# Design review: a minibinder for a Fibrobacter phage tail assembly chaperone

A lysine stood out at this site, a positive charge on a target helix whose other contact residues were uncharged. The target was the Fibrobacter phage tail assembly chaperone protein (E, or 41 or 14), possibly a single domain of it. All structures here were modelled, and every verdict on binding is a prediction from those models, not a measurement.

Target sequence: MQYKFKKPFKFGNETIETVELKEEFNTGDMIRITNAEGTGDKMGAMLVAATGWPLPKVAQISIPDSIAISKIVTPFFGFGEAESLET

Starting minibinder, 67 residues: SEEIEEEIEEIEAALKAAGKNDREVHFEAFQRALDVAEELDDEGEDVEEVLELALTALTRLFDSLAS

Predicted starting complex, target first:
Amino acid sequence: MQYKFKKPFKFGNETIETVELKEEFNTGDMIRITNAEGTGDKMGAMLVAATGWPLPKVAQISIPDSIAISKIVTPFFGFGEAESLET
Amino acid sequence: SEEIEEEIEEIEAALKAAGKNDREVHFEAFQRALDVAEELDDEGEDVEEVLELALTALTRLFDSLAS
Repeated sequence: MQYKFKKPFKFGNETIETVELKEEFNTGDMIRITNAEGTGDKMGAMLVAATGWPLPKVAQISIPDSIAISKIVTPFFGFGEAESLET
Repeated sequence: SEEIEEEIEEIEAALKAAGKNDREVHFEAFQRALDVAEELDDEGEDVEEVLELALTALTRLFDSLAS
């Protein structure tokens, strides 16, 4: 799905205004997030998993956008894989 | 802050009392911590402590999926 940044940023010669967020995560993504040490590294690993961007690029994402992206992609980690969460 | 930690723990306890399983508890705790982080950031507050709590809940969610 496409996400529009609340706070666009520059990376290289480009102004980054949007990103295609992944809607599927694999075990490697979960392992990298789990094994990252500290809040910053875990958040970075989460954003790398969600965007497919290298860490230096996701490091430019603003805090409000990082939070918003995390909220959007969370269902794809555990909630979506668990399928029938309704009863 | 410690108040946020207590709020998240209360949410987890309430979900467990409602009969939610570990996956549901950790998923909701993560979502709620992110909601708190969004509110703190809107107020211009430091979000690092609440993000740590959110990521802890996420790690616990991953552990419950692996079991």

That lysine, target K71, formed salt bridges with D35 and E38 on binder helix 2, which ran along the target from P64 to F79. Binder helix 3 set L55, L58 and F62 against a patch containing target M30, M43 and M46. Each round applied swaps to the parent sequence, the best design up to that point.

## Round 1: D41T

This round examined D41T, and predicted binding was unaffected. On binder helix 2, aspartate and threonine both rested against target P64, suggesting that this contact did not need a charge. The starting design remained the parent sequence.

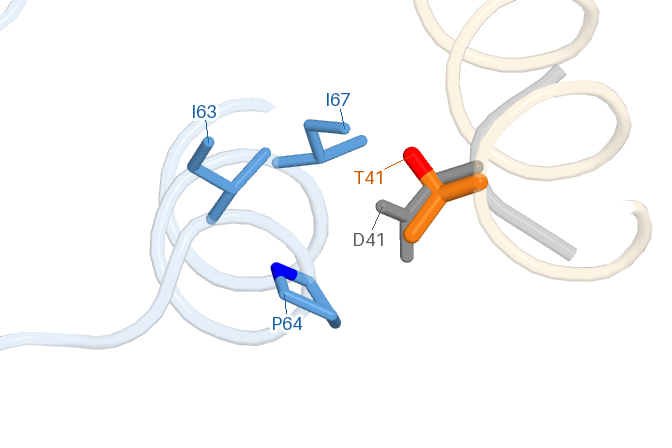
D41T near target I63, P64 and I67, with the old side chain in gray, the new one in orange and target residues in blue. Only one of the repeated predictions is pictured each time, with dashes for its possible hydrogen bonds; the text counts only contacts that most of the models share.

## Round 2: L65Y

With L65Y present, the binder's predicted hold stayed about the same. The helix 3 leucine had only grazed target M30 and F77. Tyrosine lay against target G78 and F79 and hydrogen-bonded to the G80 backbone, but these contacts brought no clear benefit, and the swap was dropped.

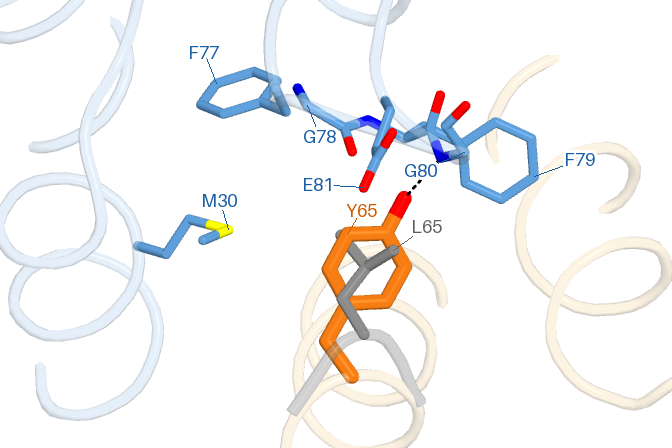
L65Y beside target M30 and the stretch from F77 to E81.

## Round 3: E38D and F62L

The E38D and F62L swaps seemed to hurt predicted binding. Binder E38 had paired with target K71, and F62 had nestled against target M30, I33 and F77. The variant could not be placed reliably on the target. Either smaller side chain may have fallen short of its partners, but their effects could not be separated. Neither was kept.

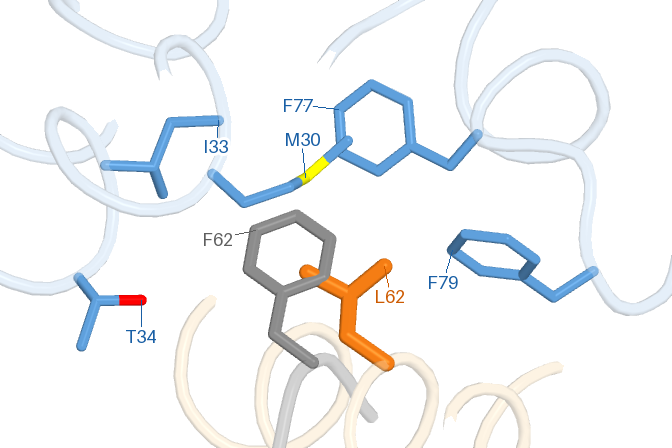
F62L among target M30, I33, T34, F77 and F79.

## Round 4: E24L, L58M and F62Y

Relative to the parent sequence, E24L, L58M and F62Y made a poorer predicted binder. Binder E24 had lacked a steady partner, while L58 had met target M46. No dependable binding arrangement emerged, and all were discarded. A tyrosine hydroxyl might suit the nonpolar surroundings of binder F62 poorly, though the other swaps could also have been responsible.

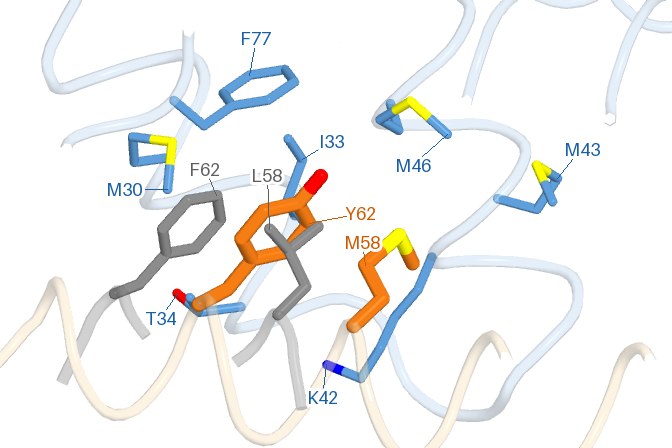
F62Y and L58M with target M30, I33, M43, M46 and F77.

## Round 5: F30H

The computed outcome of F30H was a more stable complex. On binder helix 2, phenylalanine had leaned on target M46 and T74. Histidine gave up the methionine but stayed against T74 and hydrogen-bonded to it, so a polar ring probably suited the threonine hydroxyl better. The swap entered the parent sequence.

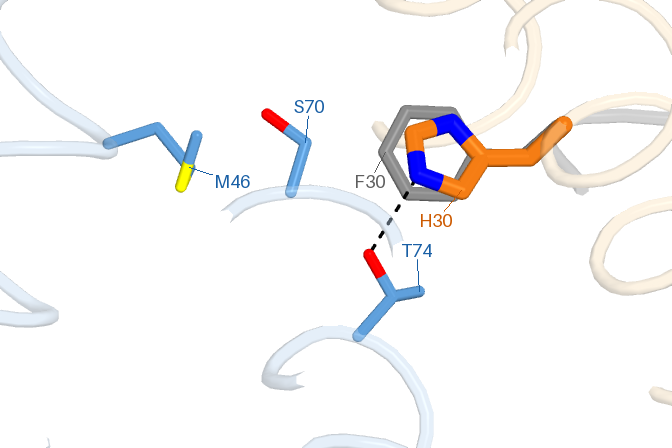
F30H next to target M46, S70 and T74.

## Round 6: K20P and L55M

Following K20P and L55M, the complex showed improved predicted binding. Binder position 20, in a loop, had no steady target contact with either residue. On helix 3, M55 met target T39, K42 and M43 as leucine had, while binder D41 lost target P64. Proline may have stiffened the loop, or flexible methionine fitted better; the contacts did not settle it. Both were carried forward.

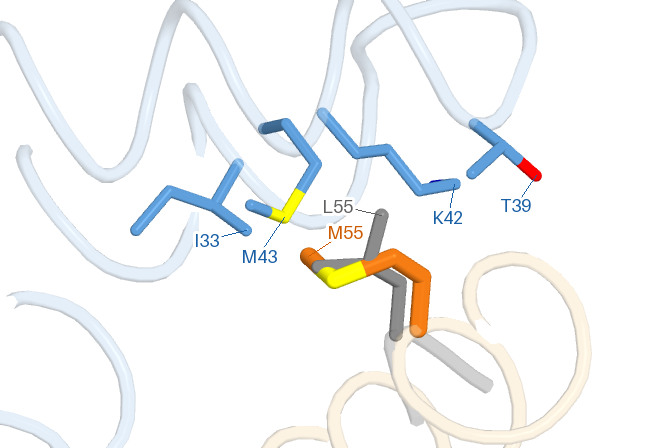
L55M with target I33, T39, K42 and M43.

## Round 7: L51M

When L51M was examined, predicted binding diminished. The helix 3 leucine had brushed target T39 and I67. Methionine added a faint touch on target M43, and binder L58 settled against target M46. These contacts did not explain the decline. The parent sequence kept L51.

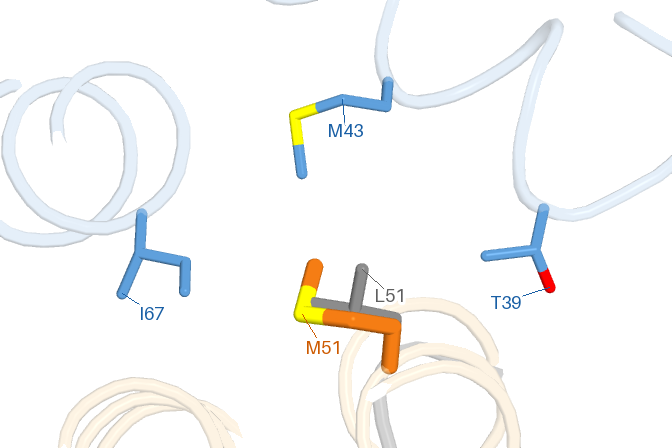
L51M near target T39, M43 and I67.

## Round 8: E24Q and L61Y

With E24Q and L61Y in place, the modelled grip held roughly steady. On binder helix 2, Q24 lost the glutamate's contact with target F79, while neighbouring R23 gained a salt bridge to target E81. On helix 3, Y61 reached target G78, where leucine had lacked a steady partner. Gains and losses may have cancelled, and the parent sequence stood.

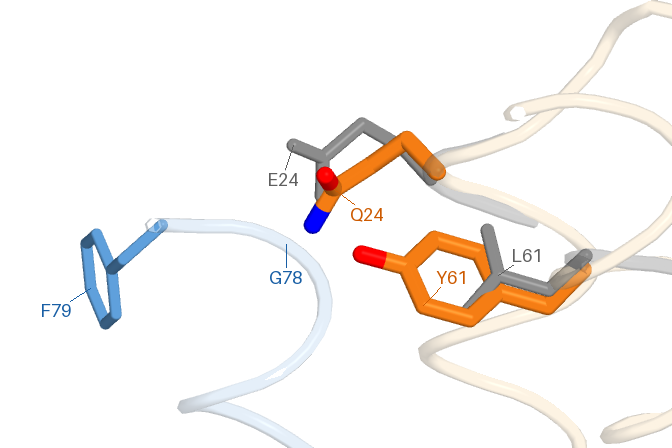
E24Q and L61Y with target G78 and F79.

## Round 9: Q31F, E38Q and L58E

Together, Q31F, E38Q and L58E appeared to hurt predicted binding badly. Binder F31 pressed on target K71, T74 and P75, which glutamine had only skimmed. Binder Q38 traded salt bridges to target K6 and K71 for a K71 hydrogen bond and contact with I67. Binder E58, like leucine, lightly touched target I33, M46 and T74. A charge in that largely nonpolar spot was plausibly costly, but no swap was isolated, and none was kept.

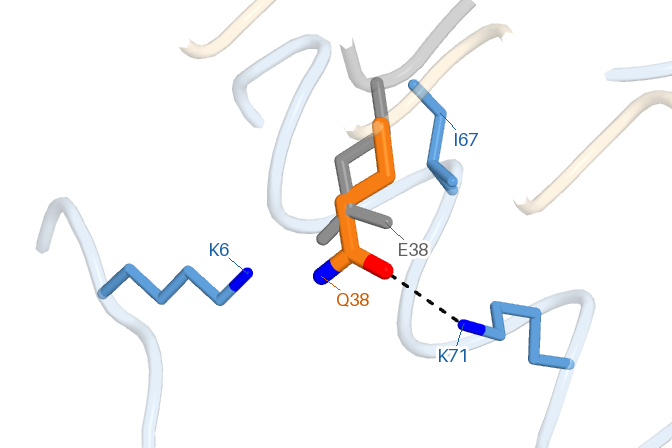
E38Q with target K6, I67 and K71.

## Round 10: H30N

Compared with the parent sequence, H30N gave a roughly equivalent predicted binder. Asparagine only grazed target T74 and lacked histidine's hydrogen bond. That cast doubt on the bond as the source of round 5's gain: being smaller or more polar than phenylalanine may have been enough. The binder kept H30.

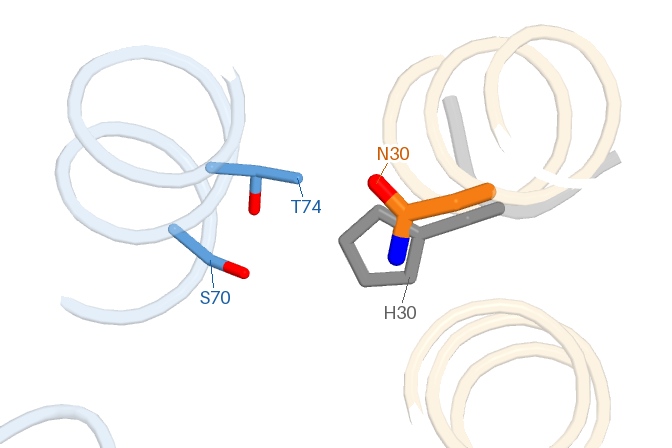
H30N beside target S70 and T74.

## Round 11: Q31E

The predicted effect of Q31E was to destabilize the complex. Glutamine's light contacts with target K71, T74 and P75 disappeared, and binder L34, a turn along helix 2, came away from target I67. Despite the nearby lysine, the glutamate formed no salt bridge, perhaps favoring water instead. The swap was rejected.

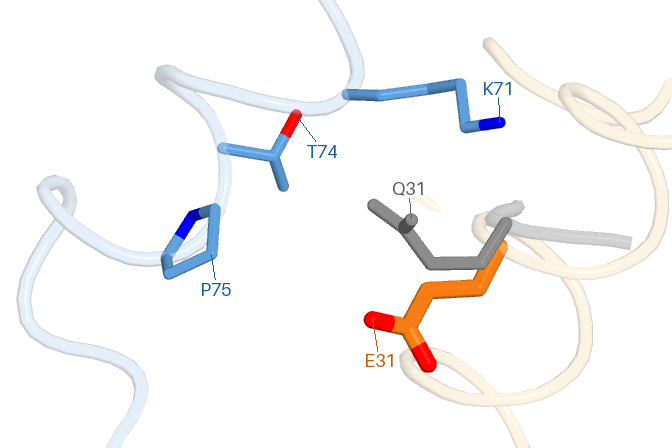
Q31E near target K71, T74 and P75.

## Round 12: E24Q, L61Y and D63R

After E24Q, L61Y and D63R, modelled binding improved, and all three joined the parent sequence. Binder positions 24 and 27 lost target F79, Y61 skimmed target G78, and R63 touched target T34 as lightly as aspartate had. Only D63R distinguished this variant from round 8, so it made the difference in this background. Its effect may have been indirect, since T59, on the same binder helix, gained a hydrogen bond to target K42.

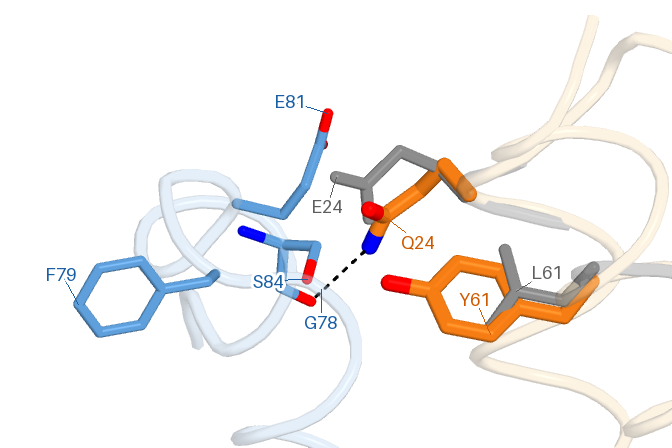
L61Y and E24Q with target G78, F79, E81 and S84.

## Round 13: E52D

Here E52D was examined, and expected binding was essentially unaffected. On binder helix 3, the shorter aspartate turned a glancing contact with target T39 into a hydrogen bond. Such a bond may gain little when it replaces bonds to water. The parent sequence retained E52.

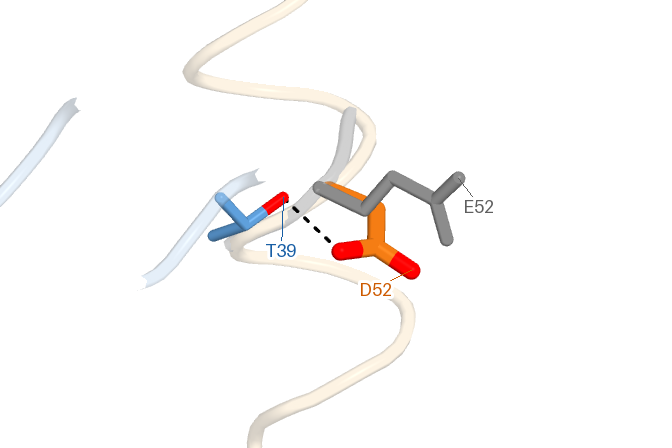
E52D beside target T39.

## Round 14: Q31Y

With Q31Y present, the predicted hold loosened sharply. Where glutamine had sat lightly, tyrosine pressed against target K71 and P75 and hydrogen-bonded to the K71 backbone. Binder D41 also gained target P64, and binder T59 met target T34. The added contacts did not explain the loss, although round 9 was also consistent with a ring being too bulky here. The binder kept Q31.

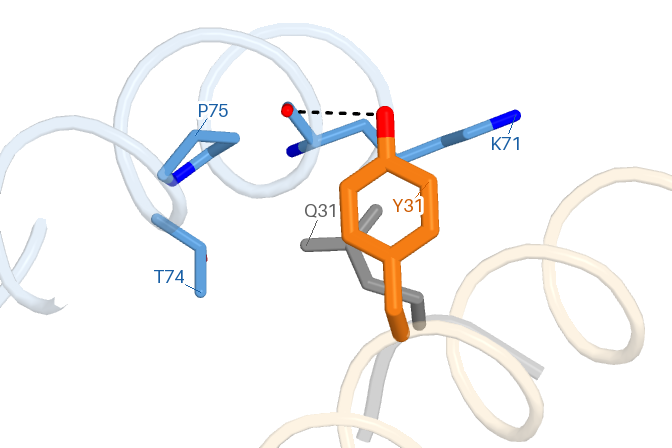
Q31Y with target K71, T74 and P75.

## Round 15: E38Y

The E38Y swap seemed to help predicted binding. Glutamate's salt bridges to target K6 and K71 gave way to a K6 hydrogen bond and packing against P64 and I67. Tyrosine probably suited this mixed surface by offering both a ring and a hydroxyl. Elsewhere on helix 2, binder Q31 settled against target K71 and hydrogen-bonded to its backbone, and binder D41 met target I63. The swap was adopted.

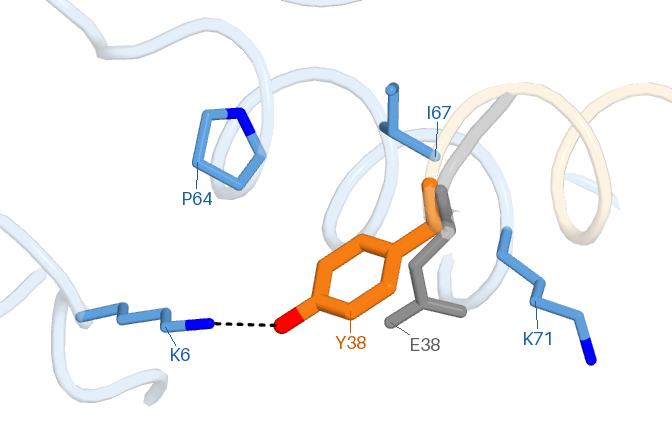
E38Y among target K6, P64, I67 and K71.

## Round 16: L34F and D35L

Against the parent sequence, L34F and D35L made a far poorer predicted binder. Binder L34 had fitted against target I67, S70 and K71, and binder D35 had formed a salt bridge with that lysine. The variant had no trustworthy placement. Crowding by the ring and loss of the charge pair were both plausible causes, and neither swap was kept.

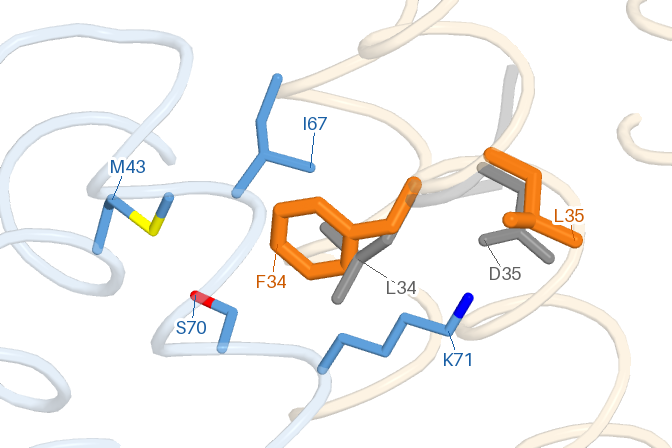
L34F and D35L with target M43, I67, S70 and K71.

## What the target wants from a binder

The best design came from round 15 and carried K20P, E24Q, F30H, E38Y, L55M, L61Y and D63R. Its predicted binding was far better than the starting design's, and its interface was modelled with confidence.

Final sequence: SEEIEEEIEEIEAALKAAGPNDRQVHFEAHQRALDVAYELDDEGEDVEEVLELAMTALTRYFRSLAS

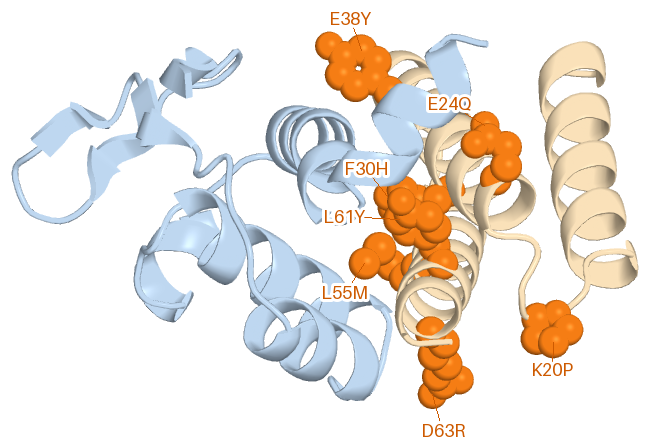
The whole final complex, with the target in pale blue, the binder in pale orange and side chains that differ from the start as orange spheres.

On binder helix 2, the predictions favored histidine or asparagine at 30 beside target T74, glutamine at 31, and tyrosine at 38 spanning target K6, P64 and I67. The best design also retained F27 against target T74 and P75, with L34 and acidic D35 around target K71.

On binder helix 3, they favored nonpolar M55, L58 and F62 against the target's methionine-rich patch, along with leucine at 51. Arginine at 63 helped alongside Q24 and Y61, and binder T59 supplied a hydrogen bond to target K42.

The predictions argued against tyrosine or glutamate at binder position 31 and methionine at 51. Phenylalanine at 31, a charge at 58, and replacements for L34, D35 or F62 also looked risky, though they were tested only in combinations. Extra hydrogen bonds from binder positions 52 and 65 brought no clear predicted gain.